# Nanobody substitutions against a penicillin-binding protein transpeptidase domain

The target is a bacterial penicillin-binding protein transpeptidase domain-containing protein.

Target sequence: MNLNKMVRTSADNFWLEGDIRISAKEQIDFLKKVYNEEYNFKEDYYKILKDLMVEEKNSEYTLSGKTGWAQRINPQIGWHVGYVETAKDTWFFACNLDIRQNSDAEYRKEIVLMYLKELNIIE

Starting nanobody (both chains numbered sequentially): EVKLVESGGGLVQPGGSLRLSCAASGSIILFVLMGWYRQTPGKQRDLVADIIDDDDINYGDSVKGRFTISRDNTKNTVYLQMNSLKPEDTAVYYCYGQGLAFDDYWGQGTQVTVSS

A model of the two together, with the target as the first chain:
Amino acid sequence: MNLNKMVRTSADNFWLEGDIRISAKEQIDFLKKVYNEEYNFKEDYYKILKDLMVEEKNSEYTLSGKTGWAQRINPQIGWHVGYVETAKDTWFFACNLDIRQNSDAEYRKEIVLMYLKELNIIE
Amino acid sequence: EVKLVESGGGLVQPGGSLRLSCAASGSIILFVLMGWYRQTPGKQRDLVADIIDDDDINYGDSVKGRFTISRDNTKNTVYLQMNSLKPEDTAVYYCYGQGLAFDDYWGQGTQVTVSS
């Protein structure tokens, strides 16, 4: 798994064969604005979306996110985009990995947890 | 289930204008990017325009200066204003939405025909 290669995207016409149109940074920037309710969505919409995104909650942190799988490009790319809230801070992430066999998709969540532990954001 | 539903297609004379709309319905979803593609028979879909927000918009070369994309987040809707239409703009226009983690959706398409 290669977490250092978070983004294989371009805003150009790469789309024709299932290209990735938005970068990890663009997803993080968009998600930060949603988290801070900086768009003109209704307040109820923000609450419902945030509640739907919760993946794991315990006494140490709340992990929220969305996993995905860009299957129309080669190699296929698995994504996990979200944020983790601790008592101290909120950290945003957009992580990806190549999916070369179906079992690789399981690691979309595992790789984020591994990085959060390596960075001492969670235990 | 999320559905993208296009409207506003039709027949128009060269030099005319049309405004396409595409609304998301069904389950709550947040699109990072919304846009429009078009396709003629036997060819691949071509980007017409896409938008993240007012500061991040892309246009295909053949439509720059003639088409304007915009987005209304309160209605989860994307629009395409098409001015100075040419016969070459004749195509099926597809709405496109890409959610977080590259969760993408396509509309069923709406026909635009530019003919005298």
């Amino acid at each position: 798994m290669n977490l250092n290669k978070m983004v294989r995207t371009s805003a150009d016409n790469f789309w024709l064969e299932g290209d990735i149109r938005i970068s990890a940074k663009e997803q993080i920037d968009f998600l930060k604005k949603v988290y801070n309710e900086e768009y003109n969505f209704k307040e109820d919409y923000y609450k419902i979306l945030k509640d739907l995104m919760v993946e794991e909650k315990n006494s140490e942190y709340t992990l929220s996110g969305k996993t995905g799988w860009a299957q129309r490009i080669n190699p296929q790319i698995g994504w996990h985009v979200g944020y983790v809230e601790t008592a101290k801070d909120t950290w945003f992430f957009a992580c990806n990995l190549d999916i070369r066999q179906n079992s690789d998709a399981e690691y979309r969540k595992e790789i984020v947890l591994m990085y959060l532990k390596e960075l001492n954001i969670i235990e | 289930e999320v559905k993208l539903v296009e409207s506003g297609g039709g027949l128009v004379q060269p030099g005319g204008s049309l405004r396409l709309s595409c609304a998301a319905s069904g389950s709550i979803i947040l699109f990072v990017l919304m846009g429009w593609y078009r396709q003629t028979p036997g060819k691949q879909r071509d980007l017409v325009a896409d938008i993240i927000d007012d500061d991040d918009i892309n246009y295909g070369d053949s439509v720059k200066g003639r088409f304007t994309i915009s987005r209304d987040n309160t209605k989860n809707t994307v629009y395409l204003q098409m001015n100075s239409l040419k016969p070459e703009d004749t195509a099926v226009y597809y709405c496109y939405g890409q959610g977080l983690a590259f969760d993408d959706y396509w509309g069923q398409g709406t026909q635009v025909t530019v003919s005298s």

Every structure and binding outcome here comes from computation rather than from experiment.

## CDR3 and the target's strands

The nanobody mutant I29→L + A101→N is expected to be a much weaker binder than the starting design. Originally, the backbone of I29 in CDR1 hydrogen-bonds to target Y45, while A101 in CDR3 lies against target K66 and T67 and makes a backbone hydrogen bond to Q27. The mutant has no reliable pose, so its contacts are unknown.

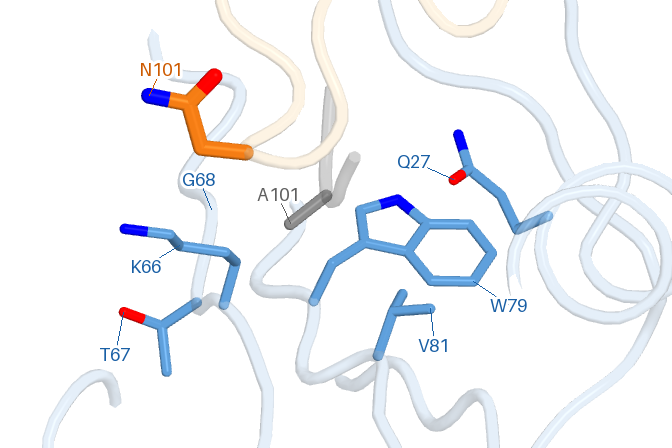
A101→N near target Q27, K66 and T67, with the old side chain gray, the new one orange and target residues blue. Here and below, any dashes link polar atoms that lie close in one sampled model; the discussion ignores those that don't recur across predictions.

N58→P + A101→N also comes out far behind in the prediction. N58 in CDR2 only grazes target R21 beforehand, and again no dependable pose emerges. The shared substitution suggests that asparagine is too large or polar for the alanine site, although neither mutant tests it alone.

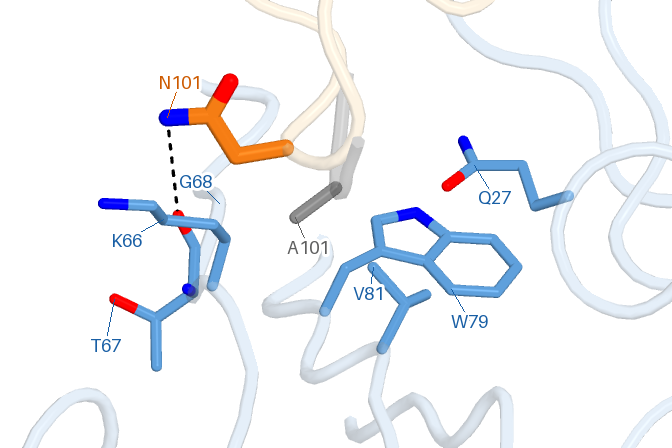
A101→N beside target K66, T67, W79 and V81.

With I28→V + L100→T, the modelled interaction gets weaker. In CDR1, V28 exchanges target Y45 and I48 for L52. In CDR3, T100 keeps target K66 but trades M53 for V81, and the salt bridge from binder D104 to target R72 disappears. Both side chains shrink, plausibly covering less hydrophobic surface.

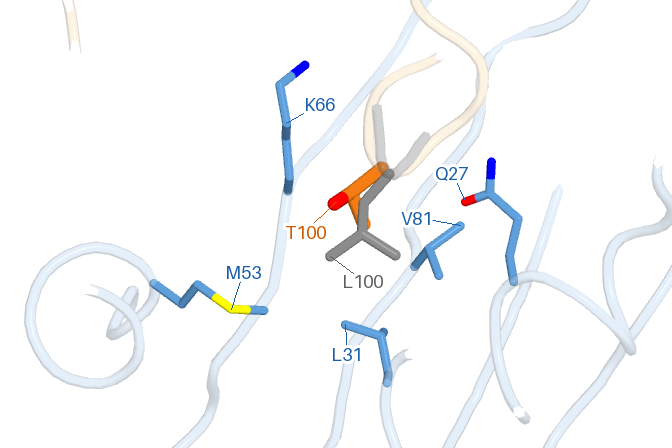
L100→T among target L31, M53, K66 and V81.

## CDR1 and the helical surface

L30→Y + I52→Q is expected to be a weaker binder. Binder L30 sits among target F30, V34, F41 and L49, and tyrosine keeps all but V34. In CDR2, Q52 rests on target R21 and I22, where isoleucine made only glancing contacts. The hydrophobic cluster may suit leucine better than a larger ring bearing a hydroxyl.

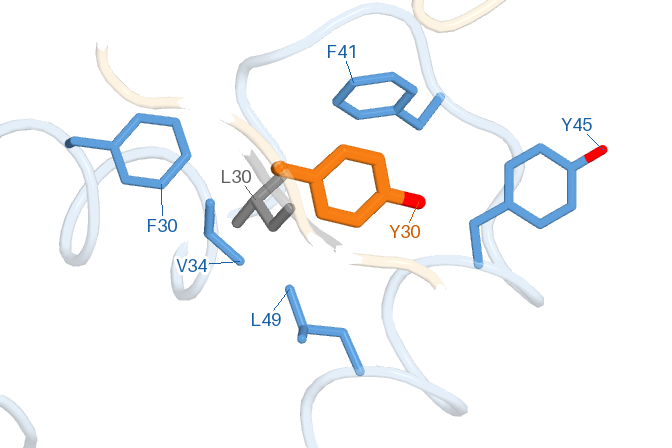
L30→Y with target F30, V34, F41 and L49.

The modelled interaction gets much weaker with L30→R + F102→K. Besides replacing the CDR1 leucine, this mutant removes a CDR3 ring that contacts target I20, I22, Q27, A70 and W79. No pose can be trusted, but placing positive charges in two largely nonpolar sites is a likely cause.

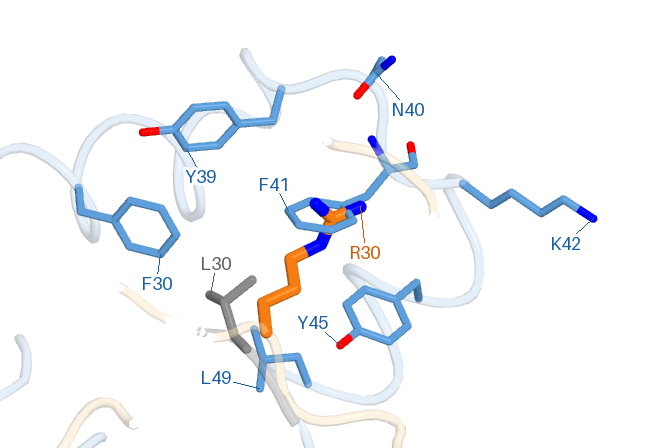
L30→R laid onto the earlier design's pose, near target F30, F41 and L49.

## Around target I22

V32→F + Q98→F comes out behind in the prediction. In CDR1, F32 adds target E26 to the valine's contacts with I22 and F30, while F98 in CDR3 touches I22 just as glutamine did. Binder L33 loses target I22 and binder F102 loses I20, so the added rings may crowd their neighbours.

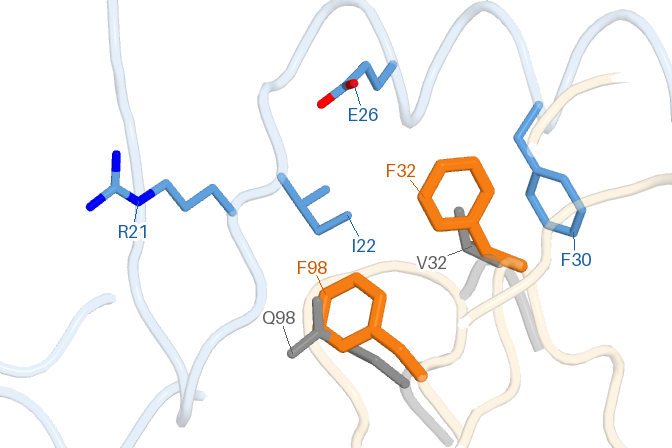
V32→F + Q98→F around target I22, E26 and F30.

F102→Y + D104→S leaves predicted binding about level. Y102 hydrogen-bonds to target Q27 and the I22 backbone, but no longer rests on I20 or A70. S104 gives up the salt bridge to target R72. The new hydrogen bonds may offset those losses, or neither substitution may matter much.

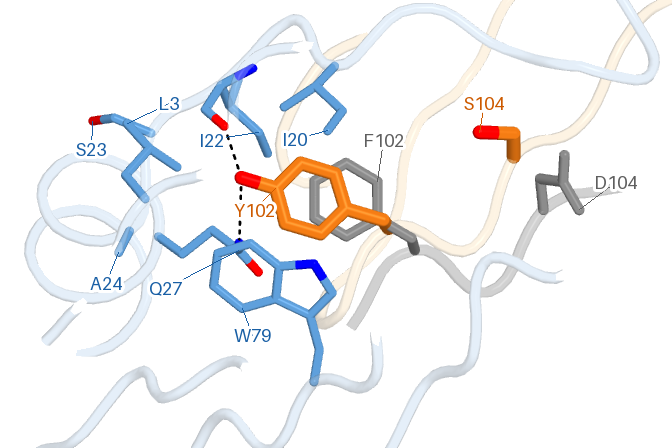
F102→Y + D104→S, shown with target I20, I22, Q27 and W79.

The prediction is likewise little changed for I52→L + F102→Y. Binder L52 settles against target I22, and Y102 hydrogen-bonds to the backbone of target I22 and A24, again losing I20 and A70. Tyrosine thus appears tolerated at 102, with no net benefit in either pairing.

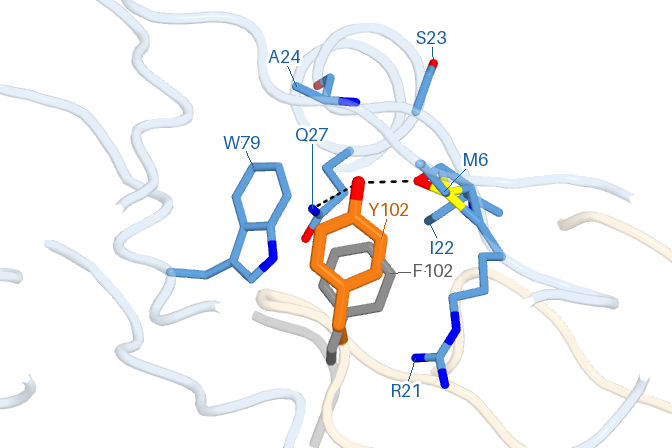
F102→Y beside target I22, A24, Q27 and W79.

V32→T + D53→Y is expected to bind about as well as the starting design. T32 keeps target F30 but loses I22. In CDR2, Y53 replaces a salt bridge to target K33 with packing on F30 and hydrogen bonds to D29 and the E26 backbone. These exchanges apparently balance.

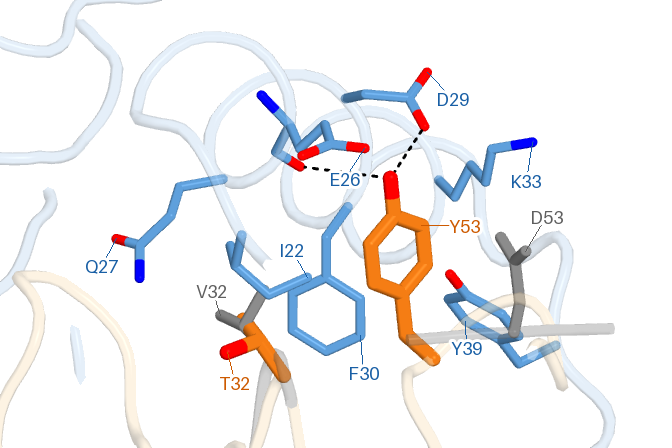
D53→Y + V32→T near target E26, D29, F30 and K33.

## Where CDR1 and CDR3 meet

For F31→D + L100→F, the modelled interaction gets weaker. Binder position 31 in CDR1 only brushes target F30 with either side chain. F100 leaves target M53 and K66 for F30 and L31, suggesting that the ring cannot occupy the leucine's place, though the new charge at 31 could also contribute.

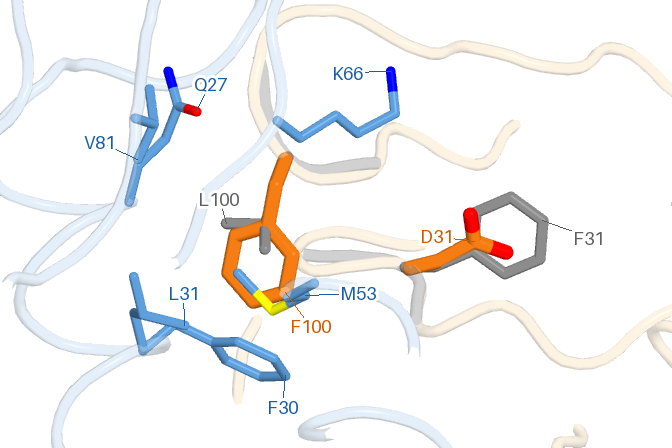
L100→F + F31→D with target F30, L31, M53 and K66.

I52→R + A101→I is expected to be a far weaker binder. The lightly engaged I52 becomes long and charged, the alanine against target K66 and T67 becomes bulky, and no credible pose results. Since polar and nonpolar replacements at 101 both accompany large losses, limited room is a reasonable inference.

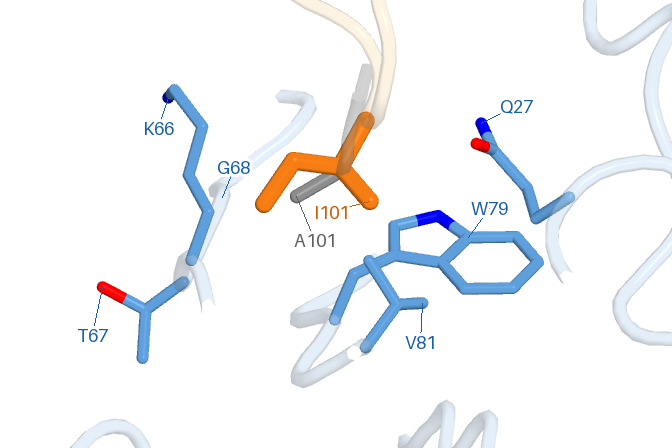
A101→I against target Q27, K66, T67 and W79.

L30→E + Y96→W comes out behind. E30 abandons target F30, V34, F41 and L49 and touches K66 instead. Position 96 in CDR3 has no persistent target contact before or after, which points to the loss of the hydrophobic leucine as the likelier cause.

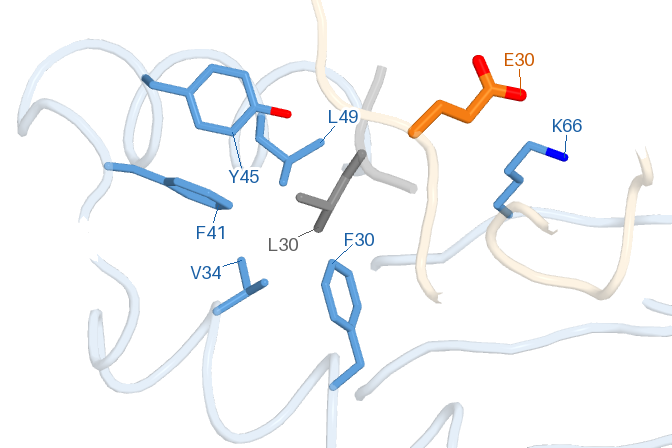
L30→E with target F30, V34, F41, L49 and K66.

## CDR2 and the target's loops

D56→N + Q98→W comes out ahead in the prediction and becomes the working design. In CDR2, N56 makes no lasting contact, but removes a negative charge near target E26. W98 extends the glutamine's contact with target I22 to I20. Binder I52 also gains packing on target F30, and binder D53 a hydrogen bond to Y39. Reduced repulsion and wider nonpolar coverage may both help. The earlier loss with F98, paired with F32, shows that a ring here is no guarantee.

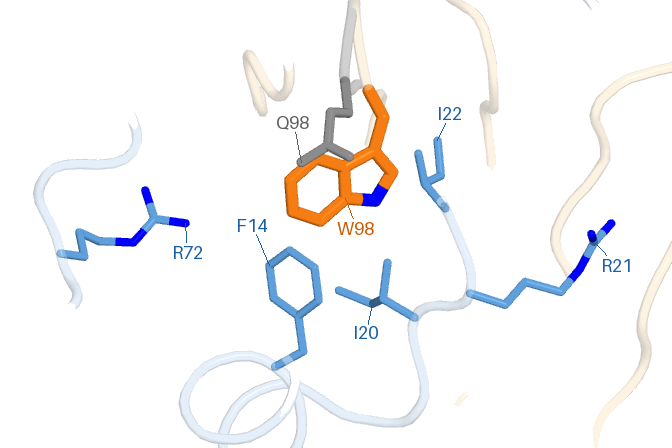
Q98→W beside target I20, R21 and I22.

Adding I52→L + D104→E to this working design makes the modelled interaction weaker. Binder L52 moves from target E26 and F30 to R21, and framework N73 loses target N40 and F41. E104 keeps the salt bridge to target R72 and also packs against it. The lost contacts may explain the decline, although I52→L was tolerated in an earlier pairing.

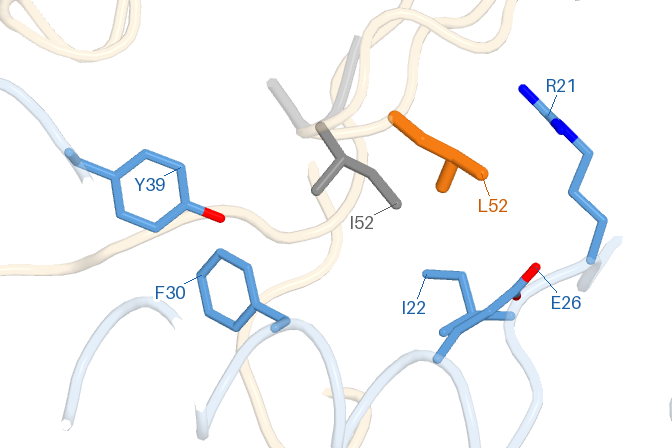
I52→L among target R21, I22, E26 and F30.

## Side-chain size in CDR1 and CDR3

I29→F + L100→G comes out far behind the working design. Phenylalanine enlarges the residue whose backbone bonds to target Y45, while glycine removes the side chain resting on target M53 and K66. Without a reliable pose the cause is uncertain, but lost packing and a more flexible CDR3 are plausible.

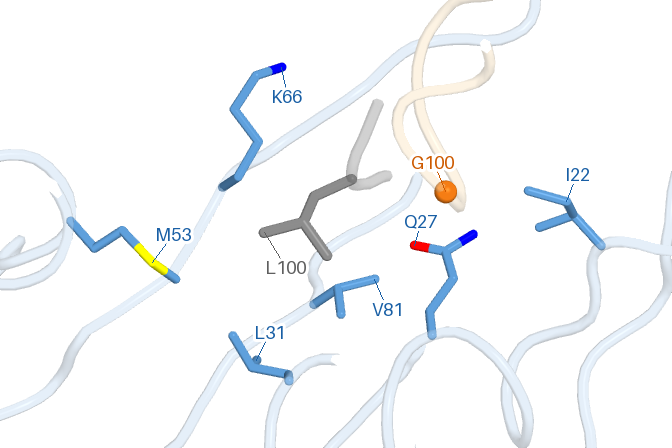
L100→G laid onto the earlier design's pose, near target M53, K66 and V81.

I29→V + F102→M is expected to be a stronger binder and is carried forward. V29 only skims target Y45 in this model, where isoleucine made a backbone hydrogen bond. F102, which in the working design rests only on target W79, gives way to a methionine that also reaches A70. A flexible, uncharged chain may fit better here, though the valine's share cannot be separated.

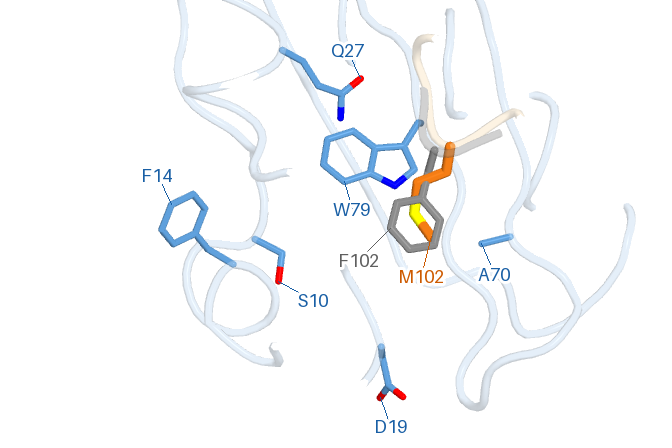
F102→M with target Q27, A70 and W79.

## Charged contacts of CDR3 and CDR2

With G99→S + D104→E, the modelled interaction gets stronger, and both substitutions join the working design. S99 lightly touches target Q27 and K66, where glycine had no regular contact, and E104 adds packing to its salt bridge with target R72. Nearby, binder L100 gains a backbone hydrogen bond to target K66, binder A101 reaches V81, and binder D103 bonds to the W69 backbone. Serine may steady CDR3 against the strands. D104→E also appeared in a weaker mutant, so its own contribution is unclear.

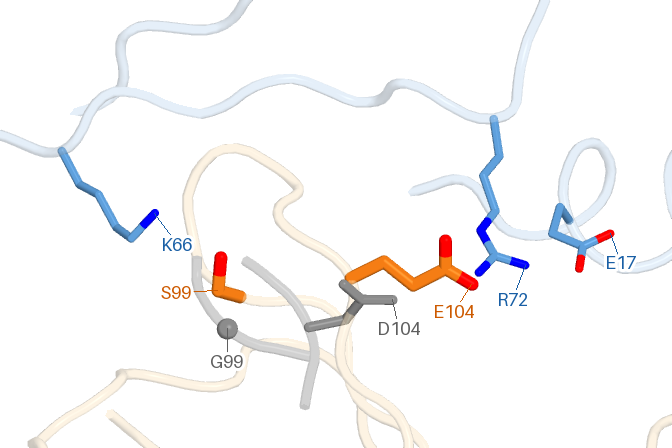
D104→E + G99→S near target K66 and R72.

I28→V + D53→E is expected to be a much weaker binder than the working design. V28 keeps target Y45 but swaps L52 for L49. E53 retains the salt bridge to target K33 and the hydrogen bond to Y39, and now lies on F30, which binder I52 loses. Framework N73 loses target N40. These modest shifts do not explain so large a drop, though both mutants containing V28 fare worse.

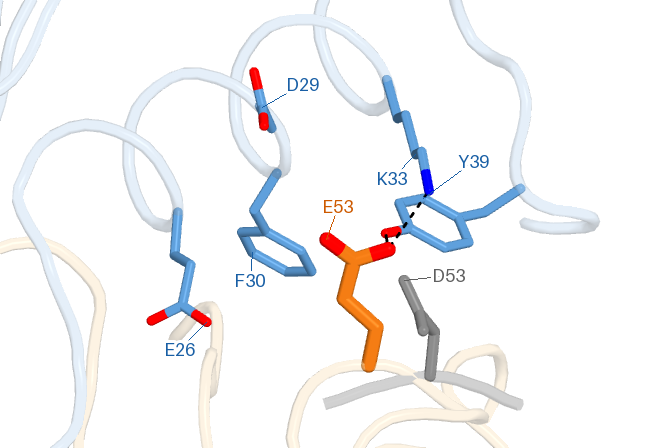
D53→E with target F30, K33 and Y39.

## What the target favors

The best design carries I29→V + D56→N + Q98→W + G99→S + F102→M + D104→E. It comes out far ahead of the start in the prediction, with a confidently modelled interface.

Final sequence: EVKLVESGGGLVQPGGSLRLSCAASGSIVLFVLMGWYRQTPGKQRDLVADIIDDDNINYGDSVKGRFTISRDNTKNTVYLQMNSLKPEDTAVYYCYGWSLAMDEYWGQGTQVTVSS

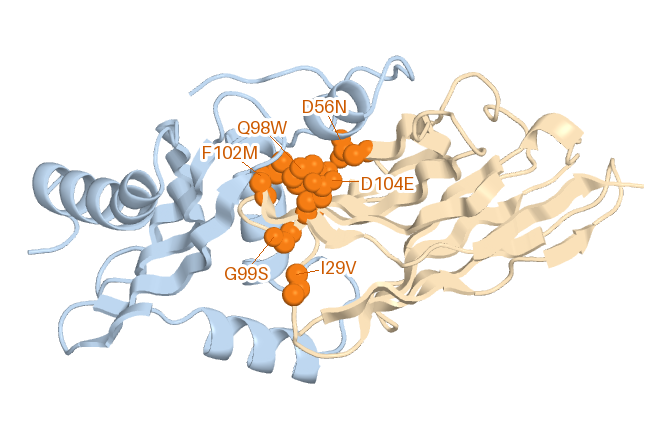
The final complex, with the target pale blue, the binder pale orange and side chains that differ from the start as orange spheres.

Because substitutions were made in pairs, preferences at single positions remain inferences. On the target's helices, the predictions favor aliphatic CDR1 residues: binder L30 against target F30, V34 and L49, and binder I28 against Y45 and L52. Binder V29 supplies a backbone hydrogen bond to target Y45 in the final model, while binder V32 and I52 cover target F30.

Along the target's strands, they favor serine at binder position 99, leucine at 100 and a small alanine at 101, holding CDR3 against target K66, T67 and V81. The nonpolar patch of target I20, I22 and W79 suits binder W98 and M102. Acidic residues are favored opposite the target's positive charges, with binder D53 at K33, D103 at K66 and E104 at R72, although the bridges at 53 and 104 can be lost in mutants that score no worse. A neutral residue is favored at binder 56, which starts near target E26.

The predictions argue against charge at binder 30, positive charge at 102, anything larger than alanine at 101, and replacing I28 or L100. The conservative I52→L and D53→E also warrant caution, since keeping a residue's chemistry does not ensure that predicted binding is preserved.